Side-chain changes in an antibody Fv designed against phiCh1-VP20

The site on the virus protein phiCh1-VP20 posed a problem of mixed chemistry. Its mostly helical surface placed leucines and isoleucines among glutamines and charged residues, so a binder had to cover nonpolar patches without stranding the polar groups beside them. All structures and binding outcomes described here were computed, not measured.

Target sequence: MTDRDITEYEEQEWPIEEGETQSEIEYEFLNGGSMKYLVQDPETETIMSFIAPQMGEEEKTQSERQFELNRDSIVAPELTMERWRDLRTADQIGLTNEVSEAIGLDRVLGNAVDSRDHLPDELLPE

Starting Fv: VH: QVQLVQSGAEVKKPGSSVKVSCKASGGFDSKEAISWVRQAPGQGLEWMGSIFPAYGVANYAQKFQGRVTITADESTSTAYMELSSLRSEDTAVYYCARDFLGILYHWGQGTLVTVSS VL: DIQMTQSPSSVSASVGDRVTITCRASQGIMEWLNWYQQKPGKAPKLLIYAASPLFSGVPSRFSGSGSGTDFTLTISSLQPEDFATYYCQQFFDPTTFGQGTKVEIK

Here is the predicted structure of the unmutated complex.
Amino acid sequence: MTDRDITEYEEQEWPIEEGETQSEIEYEFLNGGSMKYLVQDPETETIMSFIAPQMGEEEKTQSERQFELNRDSIVAPELTMERWRDLRTADQIGLTNEVSEAIGLDRVLGNAVDSRDHLPDELLPE
Amino acid sequence: QVQLVQSGAEVKKPGSSVKVSCKASGGFDSKEAISWVRQAPGQGLEWMGSIFPAYGVANYAQKFQGRVTITADESTSTAYMELSSLRSEDTAVYYCARDFLGILYHWGQGTLVTVSS
Amino acid sequence: DIQMTQSPSSVSASVGDRVTITCRASQGIMEWLNWYQQKPGKAPKLLIYAASPLFSGVPSRFSGSGSGTDFTLTISSLQPEDFATYYCQQFFDPTTFGQGTKVEIK
């Protein structure tokens, strides 16, 4: 007798579609303009670099860490460093807020408050 | 609203350690850290460090590196700050605060730690 | 570390006065600066984050401005409840605070 036939396992349809973890956000800037972004979960390494800055190889400012989280999470339109530097700091923070919500930071890390995930109301954009 | 409730005042001798607790009613938020800030009598505010409770990852001010340990227990929604080798200069009110991207938007009531011989 | 220097150290003013408090960073910090109010025996409260946006529930008589190294907090018409010490905080790098400015009401 040969080993168990693995054909049954290999014939299964892959249930995950390209882009299935993507979602859309819309952010309204301080100047009243807005932009739609397509977002998806970044790699775990990006998340860990964001939460554990002292464990990284290089010192990074708050702005650099937020840029990297957004850059690695935004599929389109591409967030370049030039575009990031155009933003007021409050817009940098606001965009990071919306992106972190959309990528389910707490879902990836297993936080118990995931079903009620929301930002502090006091920091929500107007 | 989520409150941060800290443990009571303590009196300590030089050379000992103190561990202050900070309970987050309603639990920890995965997108936020808990920061610890102290204030000596009549003095300003001094950031000591923070923890991201969901990960157990702490970050420390250079001044306190080696003397402070910040931890969290998710099951009790409580963060802790332990300061060792206490000196009279460590007499202060110790605050915990909810820290969103460096913005300390909700603070505990403070814990007075007095270090005296 | 980035040092934050506030001035004046204290100010005595009347109800209705305009009060301006300044904060200077030892290096450029863009707009990565917050303002806090602390009343005696109480924890600090956030007033302004990222140089200018008001925190929820903060009266519109408070305003913040500045970028780079020089920042101001302004109280346009001082009220009795504004007696407090005010702190700036940079968060461009690991957080540091200014030494505080005490506002006294006559």

Heavy- and light-chain residues carry the prefixes H: and L:, target residues carry none, and numbering is sequential along each chain. Initially, CDR-H2 lay against I51 and L109, CDR-H3 reached Q62, I93 and L123, and CDR-L1 met R88 and T89. Each design was made from and compared with the baseline, the best design up to that point.

The predicted consequence of H:L101Q was preserved binding. This CDR-H3 leucine had rested against F50, Q66 and T96. Glutamine gave up that packing but hydrogen-bonded to Q66 and kept the bond from its backbone to Q62, while the L:E31 backbone gained a bond to T89. The polar gains may have offset the lost packing. The starting Fv remained the baseline.

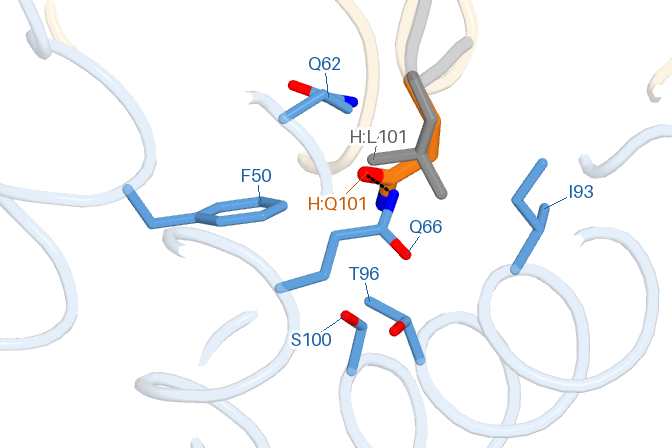
H:L101Q, with the old side chain in gray, the new one in orange and target residues including F50, Q62, Q66 and T96 in blue. Only one of the repeated predictions is pictured each time, with dashes for its possible hydrogen bonds; the text goes by what most predictions agree on, which may be fewer bonds.

L:F55L likely left complex formation unaffected, according to the prediction. In CDR-L2, leucine lay against E122 and L123 just as phenylalanine had, suggesting that this contact did not require a ring. H:L101 also gained contact with I93. The change was not kept.

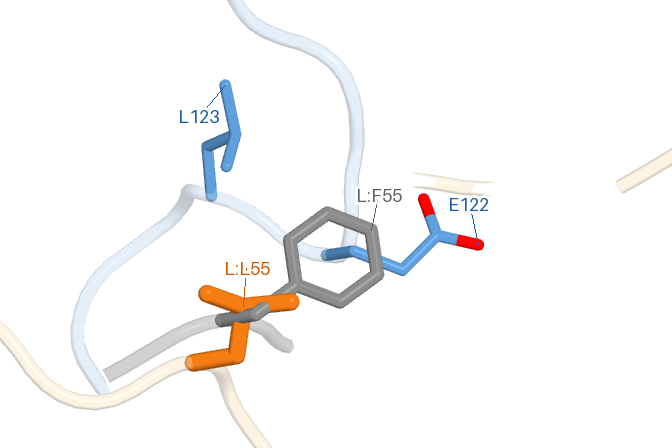
L:F55L beside target residues E122 and L123.

Applied to this binder, H:S30N was predicted to be neutral for binding the target. The CDR-H1 serine had only grazed L105 and D106, whereas the longer asparagine settled against D106. The closer contact brought no evident advantage, and the baseline stood.

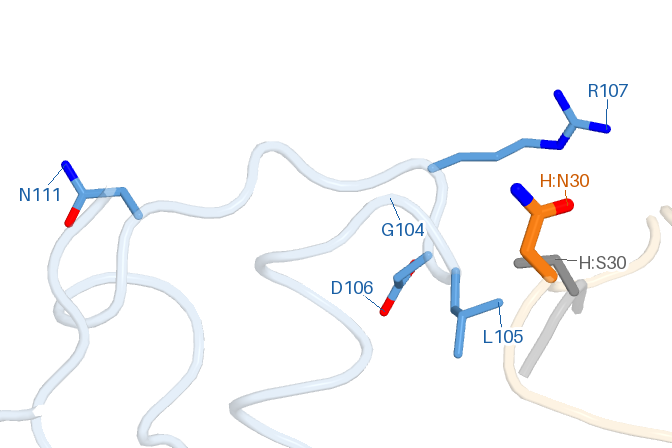
H:S30N near target residues L105, D106 and R107.

Together, H:K31N, H:Y105F and L:E31D probably impaired binding severely, as modelled. In the baseline, H:K31 of CDR-H1 had contacted S100 and L105 and formed a salt bridge with E101, H:Y105 of CDR-H3 had met L123, and L:E31 of CDR-L1 had paired with R88. The altered Fv could not be placed reliably on the target, so its contacts were unknown. Disrupted salt bridges were a plausible cause, but this design alone could not assign blame, and it was discarded.

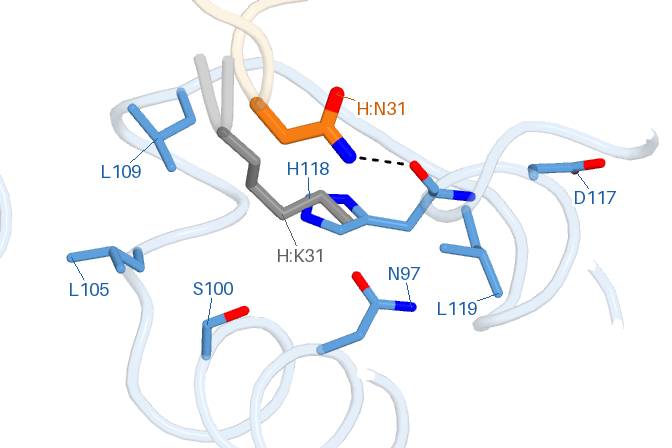
H:K31N among target residues N97, S100, L105 and H118.

Put simply, L:E31D alone was expected to make the binder hold the target far less tightly. Glutamate had lain against R88 and T89, forming a salt bridge to the former and a hydrogen bond to the backbone of the latter. No dependable binding geometry emerged with aspartate. It carries the same charge on a side chain one methylene shorter, so reach appeared to matter. This change, also discarded, could by itself have accounted for the preceding loss.

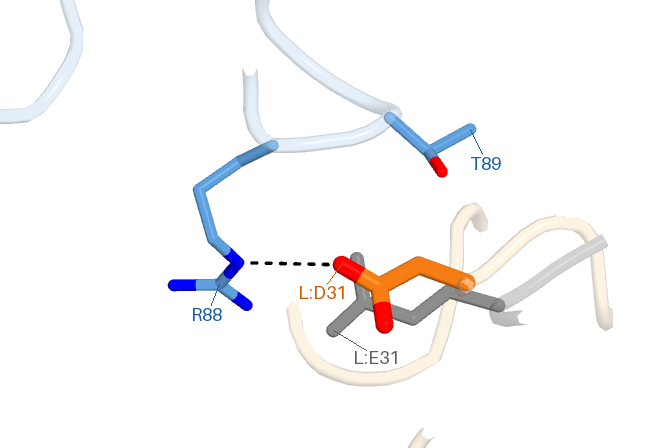
L:E31D with target residues R88 and T89.

The computed consequence of H:Y55R was greatly weakened binding. The CDR-H2 tyrosine had rested on I51 and L109, and with arginine the position of the Fv became uncertain. Setting a charge against these nonpolar side chains would presumably cost hydration without supplying a partner. Tyrosine stayed in the baseline.

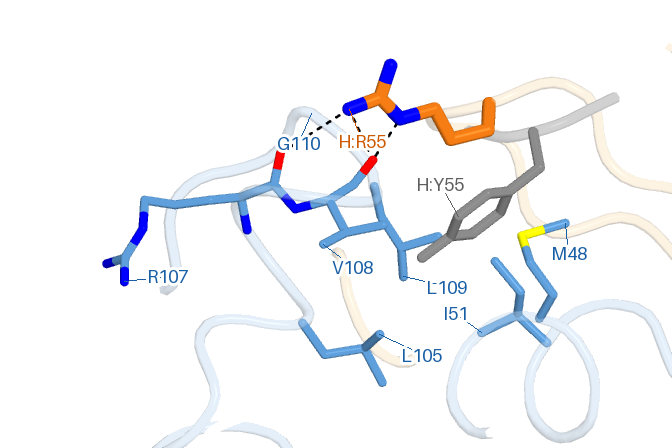
H:Y55R near target residues M48, I51, L105 and L109.

In the model, H:A58P likely had no effect on complex formation. Alanine and proline alike only brushed Q54 from this CDR-H2 position. H:Y55 gained a hydrogen bond to the D106 backbone without apparent benefit, and the proline was not retained.

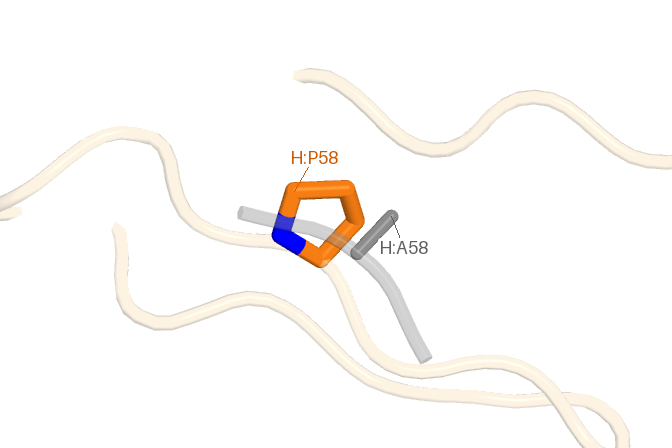
H:A58P, with no target residue near enough to be drawn.

H:Y55F was predicted to be beneficial for binding the target. Phenylalanine kept the contacts with I51 and L109 and added L105. Removing the hydroxyl probably let the ring sit more comfortably in this aliphatic patch, a reading consistent with the poor result for arginine. This design became the baseline.

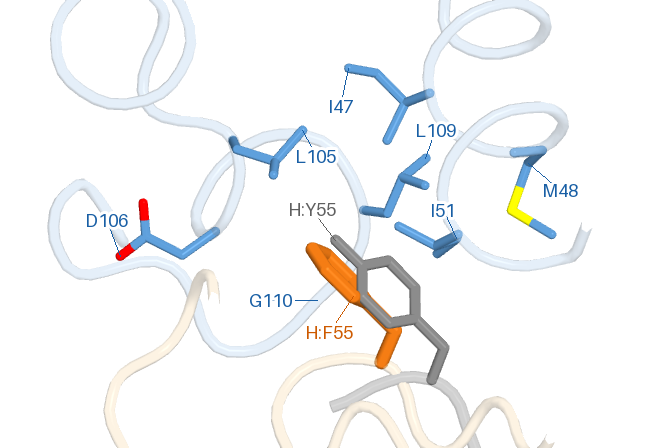
H:Y55F among target residues I47, I51, L105 and L109.

The combination of H:F52I, H:F55L and H:I103F probably impaired binding greatly, by the prediction. The CDR-H2 rings had both touched I51, with H:F55 also covering L105 and L109, while H:I103 of CDR-H3 had met I93. No trustworthy arrangement of the new complex was obtained. All the replacements were nonpolar, which suggested a problem of size or shape, although its source was not isolated. None was kept.

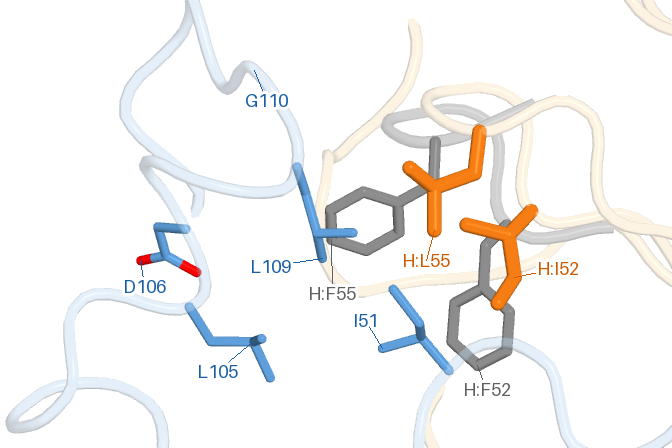
H:F55L and H:F52I with target residues I51, L105 and L109.

In short, H:N59S was expected to leave the binder holding on just as before. In CDR-H2, the shorter serine still touched Q54 but lost asparagine's contact with P53 and its hydrogen bond to the I51 backbone. Elsewhere, H:K31 gained contact with H118 and a bond to the D117 backbone, while H:D29 came near the like charge of D117. These shifts may have cancelled out, and the baseline was unchanged.

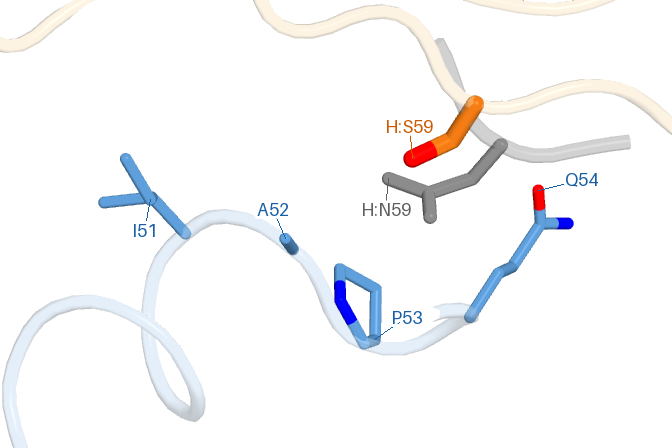
H:N59S beside target residues I51, A52, P53 and Q54.

For H:S30L, the modelled consequence was preserved binding. Leucine exchanged the hydrogen bond that serine made to D106 in this baseline for packing against D106 and L109. Contact with L105 passed from H:F55 to H:K31, and H:N59 lost its bond to the I51 backbone. The position thus seemed tolerant of both polar and nonpolar side chains, and serine was retained.

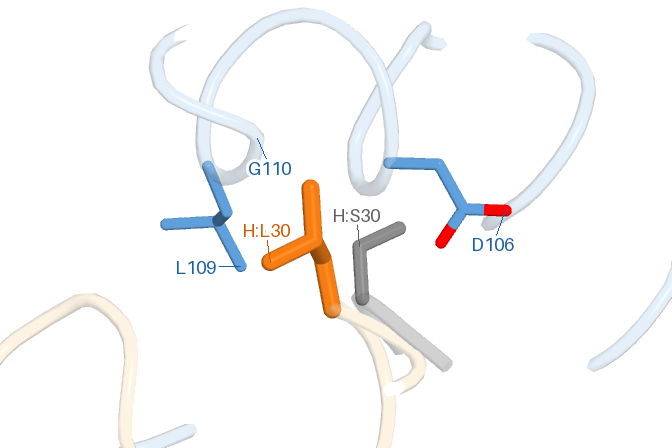
H:S30L with target residues D106, L109 and G110.

L:W32Y likely favored complex formation, as computed. The CDR-L1 tryptophan had leaned on Q62, S63, Q66, T89 and I93. Tyrosine stayed against Q62, S63 and T89 and formed hydrogen bonds to Q66 and Q92. H:L101 gained packing with Q62, Q66 and I93, although H:S30 lost its bond to D106. A smaller ring tipped with a hydroxyl apparently suited this glutamine-rich surface. The change joined H:Y55F in the baseline.

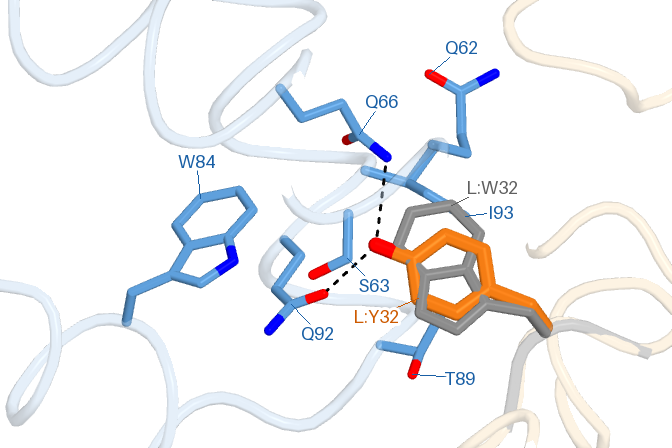
L:W32Y among target residues Q62, S63, Q66, T89, Q92 and I93.

Applied together, H:V57L, H:I103L and L:Y32W were predicted to be detrimental to binding. In CDR-H2, H:L57 added M48 and M55 to valine's contacts with I51 and A52, whereas H:L103 nearly lost touch with I93. Tryptophan gave up the hydrogen bonds to Q66 and Q92, and H:L101 lost its packing against Q62. Undoing the earlier gain at L:32 probably contributed, but the leucines' effects could not be separated. The baseline stood.

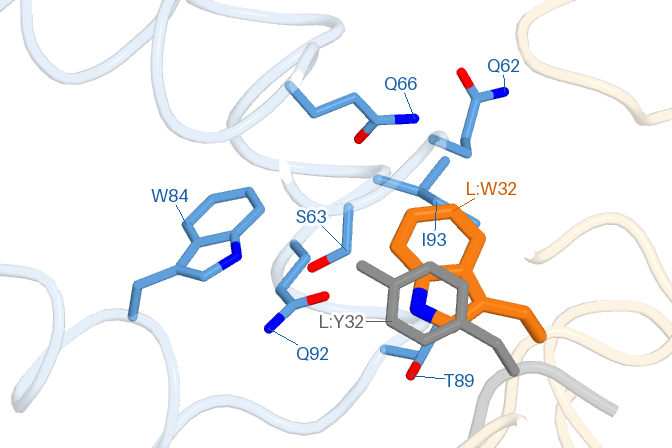
L:Y32W with target residues Q62, Q66, T89, Q92 and I93.

H:F100N, H:G102L and L:P94G together probably improved binding in the model. In CDR-H3, H:F100 had simply rested against N97, whereas asparagine hydrogen-bonded to it and contacted L119 and L123. H:L102 only skimmed Q62, as glycine had, and L:G94 in CDR-L3 brushed E59 where proline had made no lasting contact. H:F55 also reached I47, while H:K31 lost a hydrogen bond to N97. The pairing of asparagines offered the most visible explanation, but the glycine and proline changes could have altered loop shape, and no change was tested alone. All three entered the baseline.

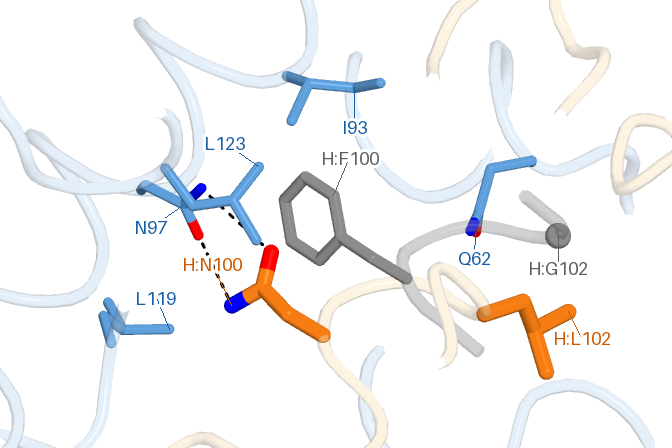
H:F100N and H:G102L with target residues Q62, I93, N97, L119 and L123.

Put plainly, H:G27L, H:L102Y and L:Y32E were expected to loosen the binder's hold on the target. Position H:27 in CDR-H1 made no persistent contact before or after. H:Y102 settled against Q62, but the H:L101 backbone lost its bond to that residue, and H:F55 left I47. Glutamate at L:32 kept only the T89 contact, losing Q62, S63 and the bonds to Q66 and Q92. That loss was a plausible, though unisolated, cause. The changes were dropped.

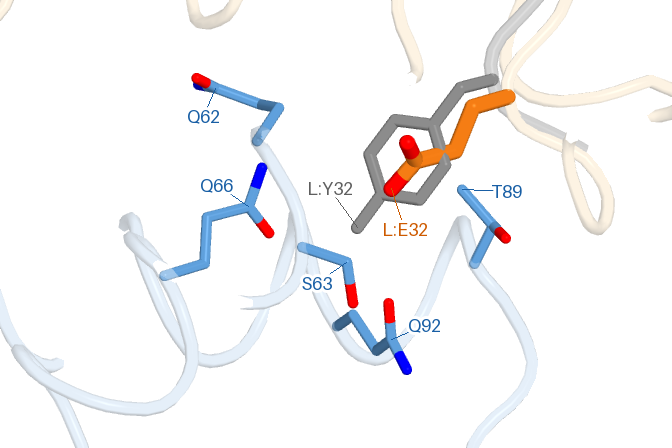
L:Y32E among target residues Q62, S63, Q66, T89 and Q92.

The predicted consequence of H:F55M was that binding held steady. Methionine kept I51, L105 and L109 and traded I47 for D106. A flexible nonpolar side chain could apparently stand in for the ring here, but phenylalanine remained in the baseline.

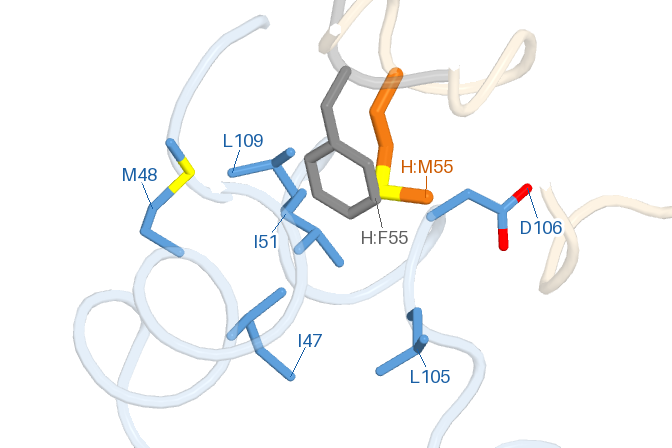
H:F55M near target residues I47, I51, L105, D106 and L109.

H:F52V, H:N59H and L:Y49N likely disfavored complex formation, by the computation. Valine scarcely reached I51, and histidine merely grazed P53, losing the Q54 contact and the bond to the I51 backbone. Framework residue L:Y49 had lain along E122 and L123 and hydrogen-bonded to the E122 backbone, whereas asparagine only brushed I93. H:V57 also lost I51, and H:F55 exchanged I47 for M48. Thinner contact in separate regions probably explained the decline, though no single change could be blamed. None was carried forward.

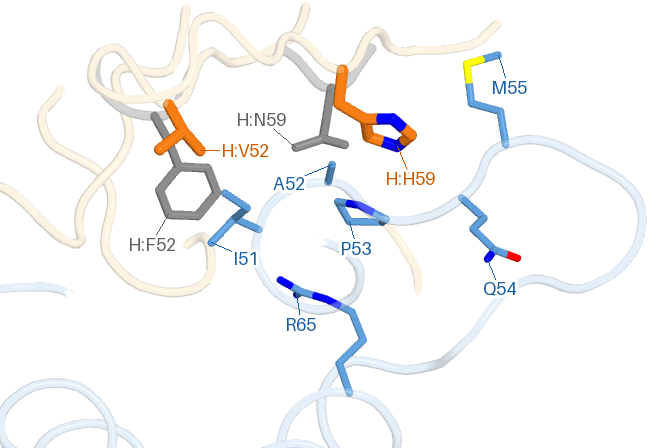
H:N59H and H:F52V with target residues I51, A52, P53 and Q54.

The best design overall carried H:Y55F, H:F100N, H:G102L, L:W32Y and L:P94G. Its interface was modelled with confidence, and it was predicted to bind far better than the starting Fv.

Final Fv: VH: QVQLVQSGAEVKKPGSSVKVSCKASGGFDSKEAISWVRQAPGQGLEWMGSIFPAFGVANYAQKFQGRVTITADESTSTAYMELSSLRSEDTAVYYCARDNLLILYHWGQGTLVTVSS VL: DIQMTQSPSSVSASVGDRVTITCRASQGIMEYLNWYQQKPGKAPKLLIYAASPLFSGVPSRFSGSGSGTDFTLTISSLQPEDFATYYCQQFFDGTTFGQGTKVEIK

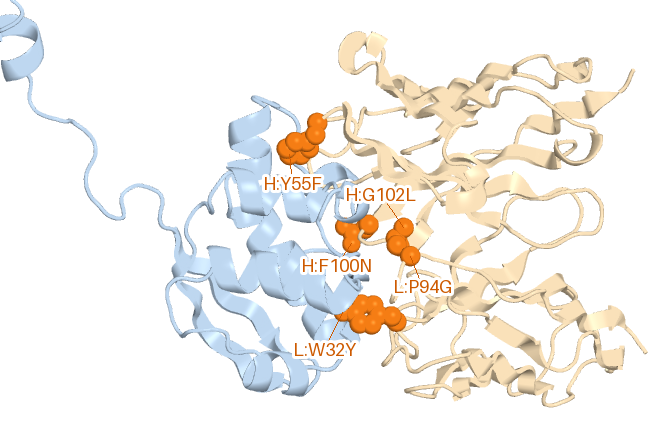
The whole final complex, with the target in pale blue, the binder in pale orange and the side chains that differ from the start as orange spheres.

Overall, the predictions favored a sizeable nonpolar side chain at H:55, phenylalanine or methionine, against I51, L105 and L109. In CDR-L1 they favored glutamate at L:31, long enough to engage R88 and T89, and tyrosine at L:32, combining packing with hydrogen bonds to Q66 and Q92. Asparagine at H:100, facing N97, was favored in company with H:L102 and L:G94. The modelled interface also rested on H:F52 at I51, H:I103 at I93, L:Y49 at E122 and L123, and the H:101 backbone at Q62, although their individual importance was not established.

The single changes tried at H:30, H:58, H:59, H:101 and L:55 made little predicted difference, even when they added contacts. The predictions argued most clearly against arginine in the nonpolar patch at H:55 and a shortened acid at L:31. On the weaker evidence of combined changes, they also argued against removing the rings at H:52, L:32 and L:49 or replacing the isoleucine at H:103.